Client: The target is a thioredoxin-like fold domain-containing protein from Betaproteobacteria.

Target sequence: MTRRTYVSRLGLSLTGALVGLPLLSQAAPAILPAATSLPDELEKALKAKEPLIVMVSLAGCPFCKMARESHLSPMQKQGFPIVQVDMRSELPVKGFNGQMQTHDQCVKQWRVSIAPTLIFLGPKGQELVERMEGGYLPDFYGAYLDERIALARKSLRS

Starting minibinder: QSEEEMLMERLKKLLELYKENGLDVLMINLGGLVEAILRDDVSEEGREKIKEIAEENGFKLVERYNEELDEEIPVIEKA

A model of the two together, with the target as the first chain:
Amino acid sequence: MTRRTYVSRLGLSLTGALVGLPLLSQAAPAILPAATSLPDELEKALKAKEPLIVMVSLAGCPFCKMARESHLSPMQKQGFPIVQVDMRSELPVKGFNGQMQTHDQCVKQWRVSIAPTLIFLGPKGQELVERMEGGYLPDFYGAYLDERIALARKSLRS
Amino acid sequence: QSEEEMLMERLKKLLELYKENGLDVLMINLGGLVEAILRDDVSEEGREKIKEIAEENGFKLVERYNEELDEEIPVIEKA
């Protein structure tokens, strides 16, 4: 098994002519999809009878990298509804009021000051359970996450 | 052990003081060190107040190189 995170690859378009869909290793820590529409992502999560997990992340935050790579990205790849919202980011996102705003505006509206923070959203964007703020005990982060998800699922069924 | 728990309690109190004063400070948990990163839109007056409050509470505001961002960022550390 090699360090595939640094392997470039060429895309399908190249086989018919020259084009790189390069296998770009962008220093691939495991990734999460950046939020583009909170109401759409929530709708998909609720259809699956899951909470929507929002990971509020900050660039340059090593513990954010750990939470994403070791826990959240594997879950998202298996189909769990998780999106990333970036502190200090001007990336556009549709908010729950239907208006376009930036990621950082969402962070300010949620009053998030700690990276990472996990928010567990249910109907109408309500928080189903207490947030996970920080994560300074790496060995227990997964267990705390599993417990929060179980509680959030229970809240959805009530 | 208790030193780490006491430092975390002090940092949480510092963050509460910033919130009470309307100051936008972001806190990163770094596995035993906590780093506070100023938001880009903090005024010069706000930055000076952040520094003053940190110093009054046993912290200091410094610039540190962040390898992931490849830049110097303002951080709050134990004095």
């Amino acid at each position: 098994m090699t360090r595939r995170t640094y392997v470039s690859r060429l895309g399908l378009s190249l086989t018919g002519a020259l084009v790189g869909l390069p296998l770009l290793s962008q220093a691939a820590p495991a990734i999460l999809p950046a939020a583009t529409s909170l109401p759409d992502e929530l709708e998909k999560a609720l259809k699956a009878k899951e909470p929507l997990i929002v990971m509020v992340s900050l660039a340059g935050c090593p513990f954010c990298k750990m939470a994403r790579e070791s826990h959240l990205s594997p879950m998202q790849k298996q189909g769990f509804p998780i999106v990333q919202v970036d502190m200090r980011s001007e990336l556009p996102v549709k908010g729950f009021n239907g208006q376009m705003q930036t990621h950082d505006q969402c962070v300010k509206q949620w009053r998030v000051s700690i990276a990472p923070t996990l928010i567990f959203l249910g109907p109408k964007g309500q928080e189903l359970v207490e947030r996970m703020e920080g994560g300074y005990l790496p060995d227990f982060y997964g267990a705390y996450l599993d417990e929060r998800i179980a509680l959030a699922r229970k809240s959805l069924r009530s | 052990q208790s030193e780490e728990e006491m430092l975390m309690e002090r940092l949480k109190k510092l963050l509460e003081l910033y919130k009470e004063n309307g100051l936008d400070v972001l806190m990163i948990n770094l596995g035993g060190l906590v780093e506070a990163i100023l938001r880009d839109d903090v005024s010069e007056e706000g930055r000076e107040k952040i520094k003053e409050i940190a110093e009054e509470n046993g912290f200091k505001l410094v610039e540190r190189y962040n390898e992931e961002l490849d830049e110097e960022i303002p951080v709050i550390e134990k004095a």

Consultant: All structures and binding effects here are computed predictions, untested by experiment.

Client: What does L26->R + L38->M + D40->E do to the binder?

Consultant: These loop residues have no assignable contacts, since the starting design lacks a reliable pose. Computed binding goes down. The candidate also fails to settle on the target, so contacts cannot explain the drop.

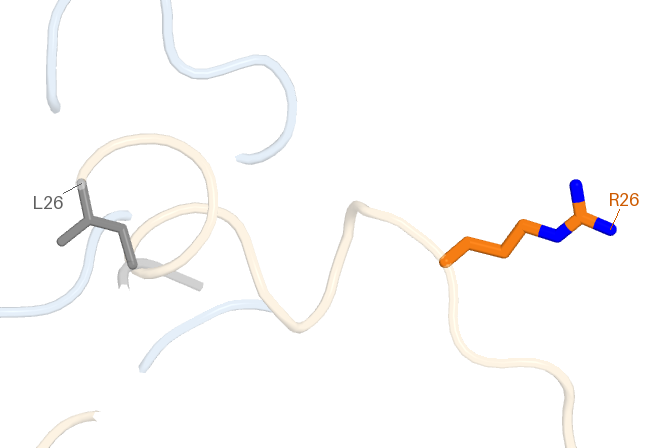
L26->R, with the old binder overlaid on the new pose, old side chain gray and new orange; target residues, otherwise blue, are too distant to appear. Here and below, any dashes link polar atoms that lie close in one sampled model; the text counts only contacts that most of the models share.

Client: And D40->E + D41->H?

Consultant: Neither loop aspartate has a defined partner. Predicted binding is reduced relative to the start, and the binder's placement remains uncertain.

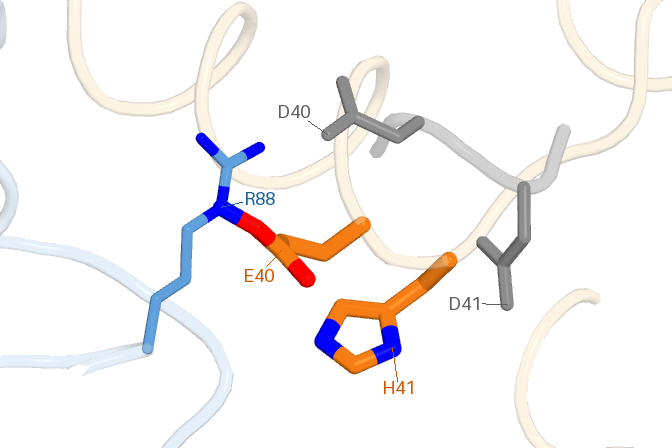
D40->E + D41->H near target R88, with the old binder overlaid on the new pose.

Client: How about L26->P + D40->S + N66->E?

Consultant: These are two loop positions and one in the third strand, again without known partners. Computed binding goes down, with no dependable pose to interpret. The starting design stays.

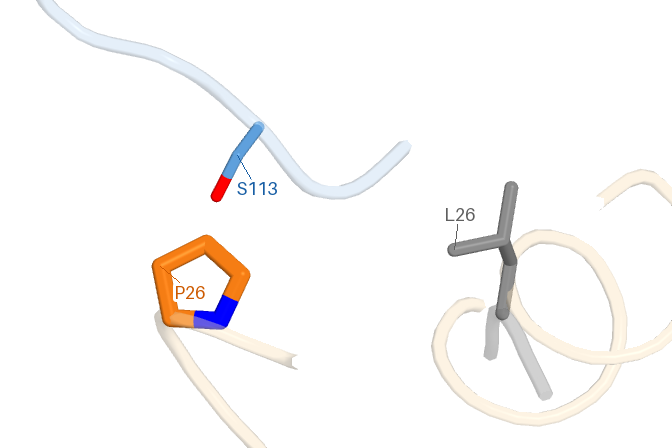
L26->P near target S113, with the old binder overlaid on the new pose.

Client: What happens with N29->S + L33->P?

Consultant: Binder N29 is in the first strand and L33 in a loop, neither with established contacts. Predicted binding is improved, making this the best design so far.

A pose emerges. Binder S29 pairs backbone to backbone with target A115, rests against G134 and hydrogen-bonds to the backbone of G135. A small hydroxyl side chain plausibly suits a close approach to this glycine loop. Binder P33 has no lasting contact but could stiffen its own loop, so neither swap gets sole credit.

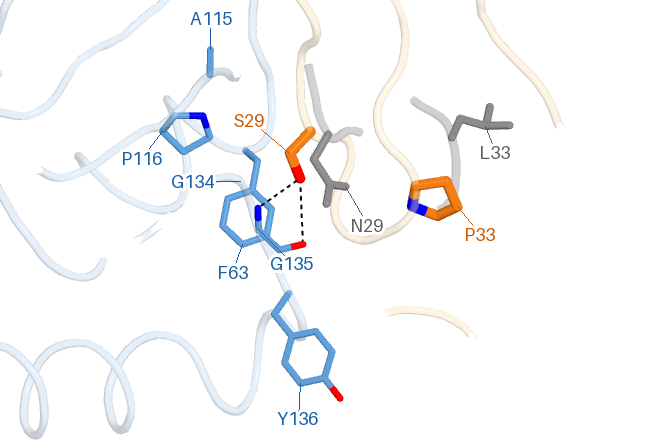
N29->S + L33->P with target F63, A115, G134 and G135.

Client: On that design, what about L26->I + M27->F + L38->Y?

Consultant: Binder L26 lies against target M87 and R88, first-strand M27 pairs with the backbone of target S113 and A115, and binder L38 grazes R88. Computed binding goes up sharply, and all three swaps carry forward.

Binder I26 keeps its partners and adds target L58, F27 preserves the backbone pairing, and Y38 has no stable contact. Binder D24 gains a salt bridge and a backbone hydrogen bond with target R88, while binder R39 no longer sits near the like-charged target K108. Isoleucine's branching may fit the hydrophobic L58 and M87 patch better, though its effect is not isolated.

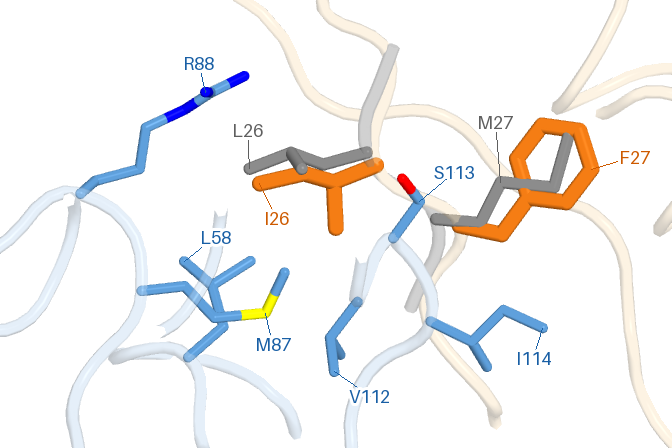
L26->I + M27->F with target L58, M87, R88 and S113.

Client: How does I26->L + S29->A fare?

Consultant: Binder I26 touches target L58, M87 and R88; binder S29 touches target F63 and G134 and bonds to A115 and G135. Predicted binding is greatly reduced.

The pose moves. L26 trades target L58 for S113, and A29, lacking a hydroxyl, loses G135 and F63. Binder E16 and K19 lose their bonds to target R111. These small side-chain changes seem to disturb the seating of the whole binder.

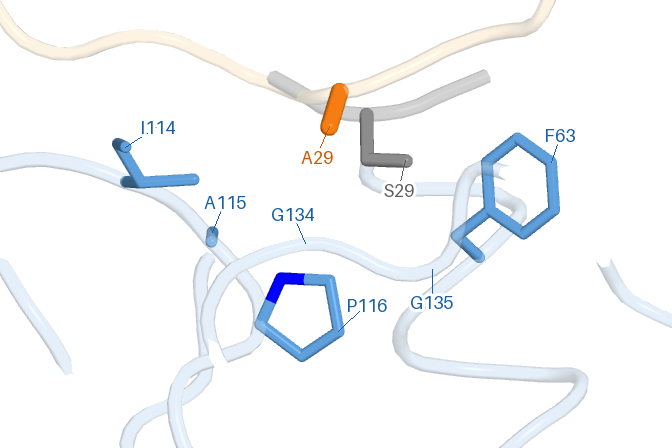
S29->A with target F63, A115, G134 and G135.

Client: And F27->V + I28->M?

Consultant: Binder F27 pairs with target S113 and A115, and its strand neighbor I28 sits against target L58 and C61. Computed binding goes down.

Those contacts survive, with V27 adding target I114 and M28 adding G60. However, binder L15 loses target S113, I26 loses L58, and D24 loses its backbone bond with R88. The surrounding losses may outweigh the local gains.

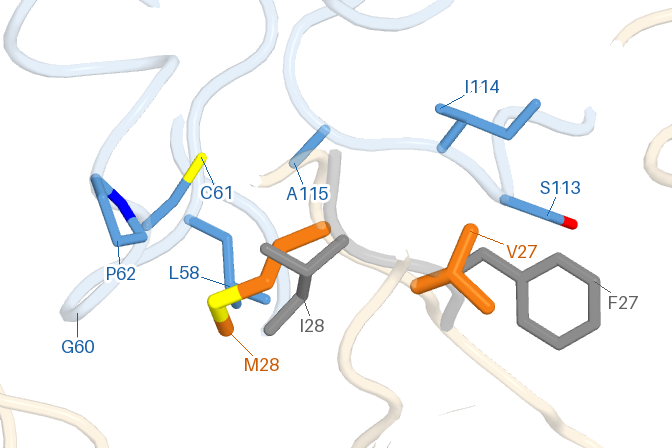
F27->V + I28->M with target L58, G60, C61, S113 and I114.

Client: What about I28->F + S29->V + G31->L?

Consultant: Along the binder's first strand, I28 meets target L58 and C61, S29 bonds to target A115 and G135, and G31 brushes target F63 and P138. Predicted binding is reduced.

F28 adds target P62, but V29 only grazes F63 and L31 has no persistent partner. Branched, nonpolar valine probably cannot nestle in as serine does, and the hydrogen bonds at that position disappear.

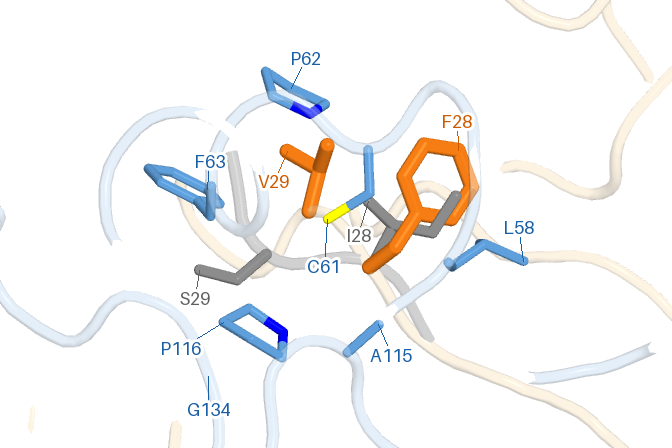
I28->F + S29->V with target L58, C61, P62, F63 and A115.

Client: What does I26->L + F27->P give?

Consultant: Binder I26 covers target L58, M87 and R88, and F27 supplies backbone bonds to target S113 and A115. Computed binding goes down steeply, and no reliable pose remains. Proline lacks the amide hydrogen used in strand pairing, which makes it a likely cause, although leucine may contribute.

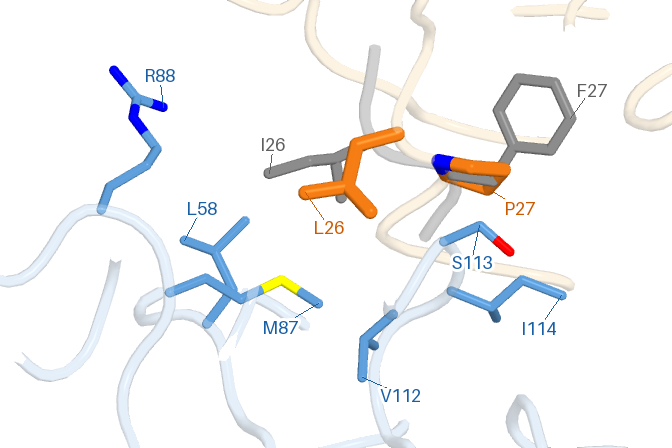
I26->L + F27->P with target L58, M87, R88 and S113.

Client: And D24->A + S29->A?

Consultant: Binder loop residue D24 forms salt bridges with target R88 and K108, plus a backbone bond with R88. Binder S29 bonds to target A115 and G135. There is a large reduction in predicted binding.

In an altered pose, A24 holds nothing steadily, and A29 retains only target A115 and G134. Binder E16 and K19 lose their bonds to target R111. Removing the charge and the hydroxyl could each matter.

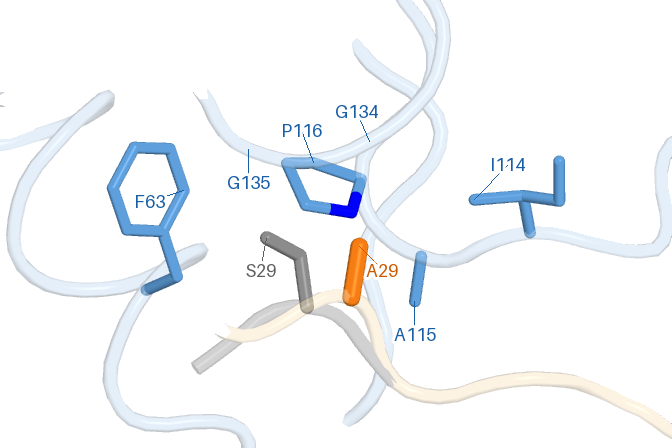
S29->A with target F63, I114, A115, G134 and G135.

Client: How about I26->L + S29->A + E68->S?

Consultant: Binder I26 and S29 engage the target's L58 patch and glycine loop, while binder E68, in a loop, leans on target P62. Computed binding goes down a long way.

The binder repositions: L26 misses target L58, A29 keeps only the A115 pairing, and S68 meets target G60. New salt bridges, from binder R39 to target D104 and binder E71 to target R88, apparently cannot compensate. Alanine at 29 repeatedly accompanies large drops, though always alongside other swaps.

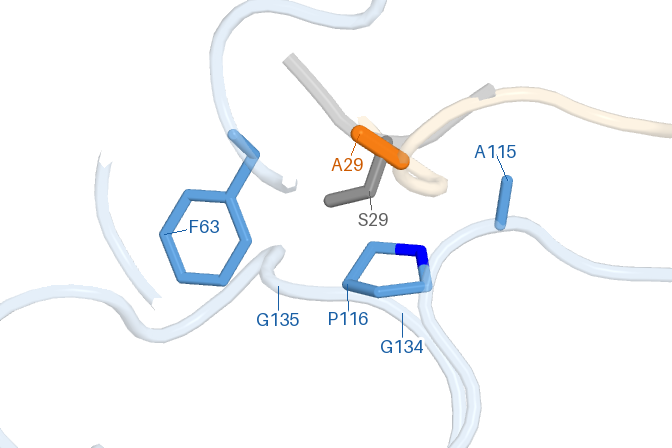
S29->A with target F63, A115, P116, G134 and G135.

Client: What happens with E35->M + R39->Y?

Consultant: Neither binder E35, in the second strand, nor loop residue R39 contacts the target consistently. Predicted binding is greatly improved, and this becomes the best design so far.

The pose adjusts, and M35 settles against target I114, a sensible hydrophobic match. Y39 has no regular partner, but binder Y38 now reaches target L58 and binder D40 reaches R88. Either the methionine contact or a rearranged loop could explain the gain; the swaps are not tested separately.

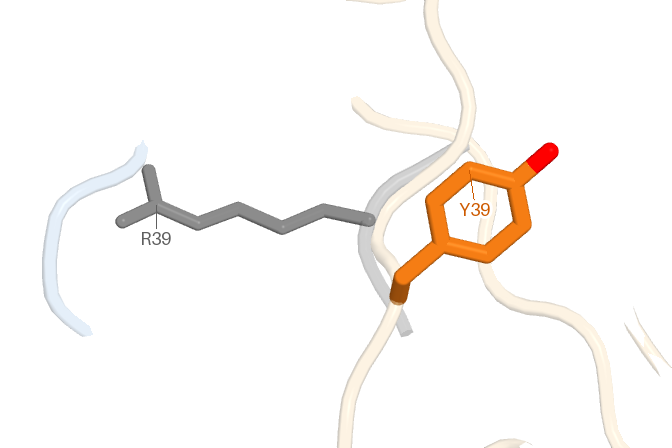
R39->Y, with the old binder overlaid on the new pose and no target residue near enough to draw.

Client: From there, what about L15->I + K19->R + E68->K?

Consultant: In the binder's first helix, L15 touches target S113 and I114, and K19 bonds to the backbone of target R111 despite their like charges. Binder E68 touches target P62. Computed binding goes down.

The pose changes, with I15 keeping its partners and R19 adding packing against R111 and a hydrogen bond to S113. K68 lets go of P62. That loss, or pressing arginine against arginine, may offset the additions.

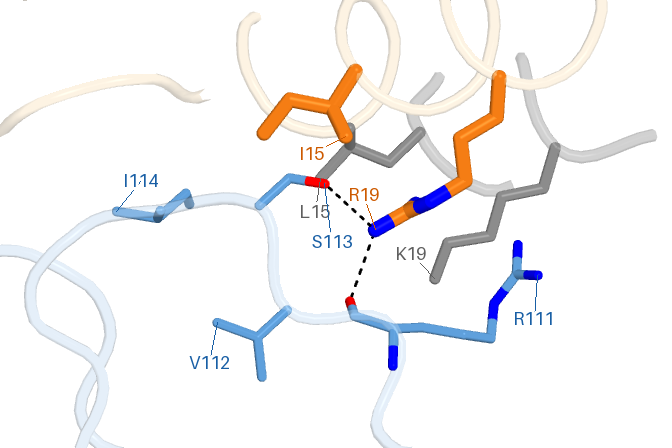
L15->I + K19->R with target R111, V112, S113 and I114.

Client: And E68->D + D70->N?

Consultant: Binder E68 rests on target P62, while D70, in the binder's fourth strand, has no fixed partner. Predicted binding is essentially unchanged, and the swaps are not kept. D68 still reaches P62 and N70 stays unengaged, suggesting that a shorter acid suffices at 68.

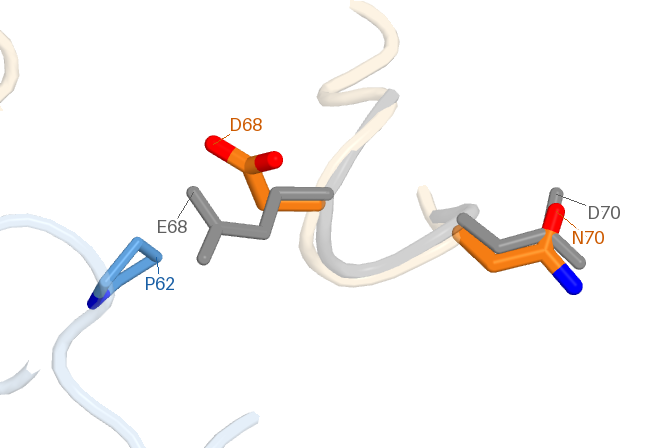
E68->D + D70->N near target P62, with the old binder overlaid on the new pose.

Client: How does I26->Y + G32->P do?

Consultant: Binder I26 contacts target L58, M87 and R88, and binder loop residue G32 pairs with the backbone of target G135. Predicted binding is sharply reduced.

Y26 exchanges target L58 for S113. P32 lies against target F63, G135, Y136 and L137 but forfeits the backbone bond. As the pose moves, binder E16 and D24 lose salt bridges to target R111 and R88, respectively. Tyrosine's bulk and proline's constrained backbone are both plausible causes.

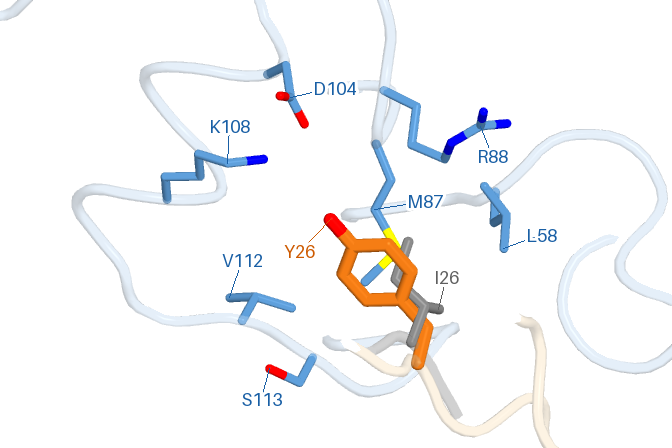
I26->Y with target L58, M87, R88 and S113.

Client: What about F27->Y + L69->E?

Consultant: Binder F27 pairs with target S113 and A115, and binder L69, in a loop, sits against target P62. Computed binding goes down markedly.

Y27 keeps the pairing and touches target I114, which binder M35 loses. E69 merely skims target G60 and P62, and binder D40 stops packing against target R88. Tyrosine may displace the methionine, and a charged group may suit the proline ring less well than leucine does.

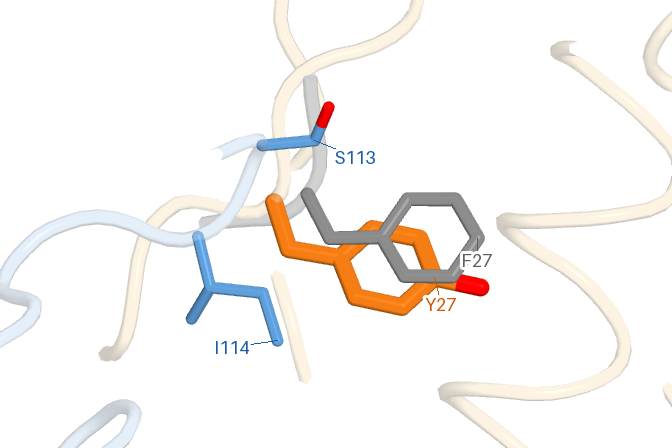
F27->Y with target S113 and I114.

Client: And E68->K + L69->I?

Consultant: Both binder residues rest on target P62. Predicted binding is reduced.

K68 has no sustained contact, and I69 meets target Y6 instead. Packing between binder M35 and target I114 also disappears, as does that between binder D40 and target R88. Leaving P62 is a plausible cost, shared by both candidates with lysine at 68.

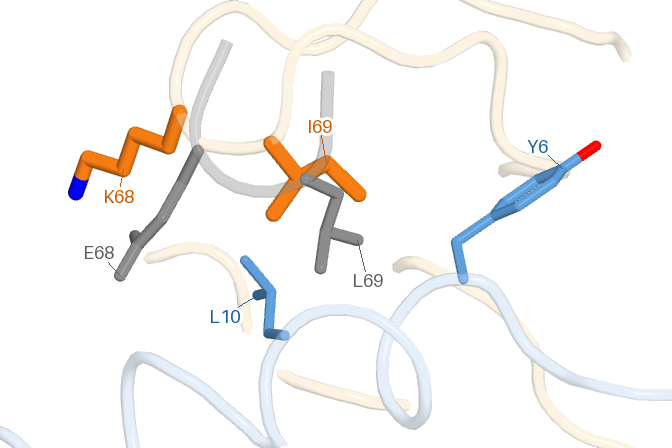
E68->K + L69->I with target Y6 and L10, the old binder overlaid on the new pose.

Client: Which design is best overall?

Consultant: The one carrying L26->I + M27->F + N29->S + L33->P + E35->M + L38->Y + R39->Y, whose predicted binding is greatly improved over the start.

Its sequence: QSEEEMLMERLKKLLELYKENGLDVIFISLGGPVMAIYYDDVSEEGREKIKEIAEENGFKLVERYNEELDEEIPVIEKA

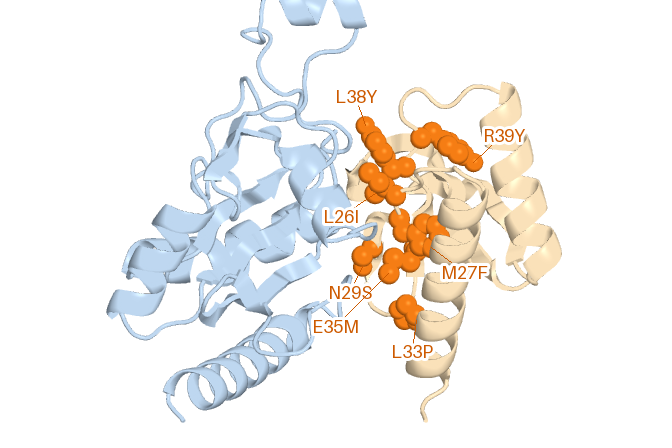
The whole final complex, target pale blue and binder pale orange, with side chains that differ from the start as orange spheres.

Client: What does this target want from a binder?

Consultant: The predictions favor a strand laid against the target's loops, with binder F27 and S29 pairing to the backbone around target S113 and A115, and binder G32 to target G135. They favor small, hydroxyl-bearing serine at 29, phenylalanine at 27 and glycine at 32.

Around that strand, they favor fitted hydrophobic contacts: binder I26, I28 and Y38 on target L58, binder L15 and M35 on target I114, and binder L69, beside an acid at 68, on target P62. Complementary charges complete the interface: binder K12 with target E133, E16 with target R111, D24 with target R88 and K108, and D40 with R88.

They disfavor candidates with proline at binder position 27 or 32, leucine or tyrosine at 26, valine or tyrosine at 27, alanine or valine at 29, alanine at 24, lysine at 68 or glutamate at 69. Because the swaps come in groups, these preferences are inferences. Overall, added contacts tend not to raise computed binding when they cost the backbone pairing or the packing around it.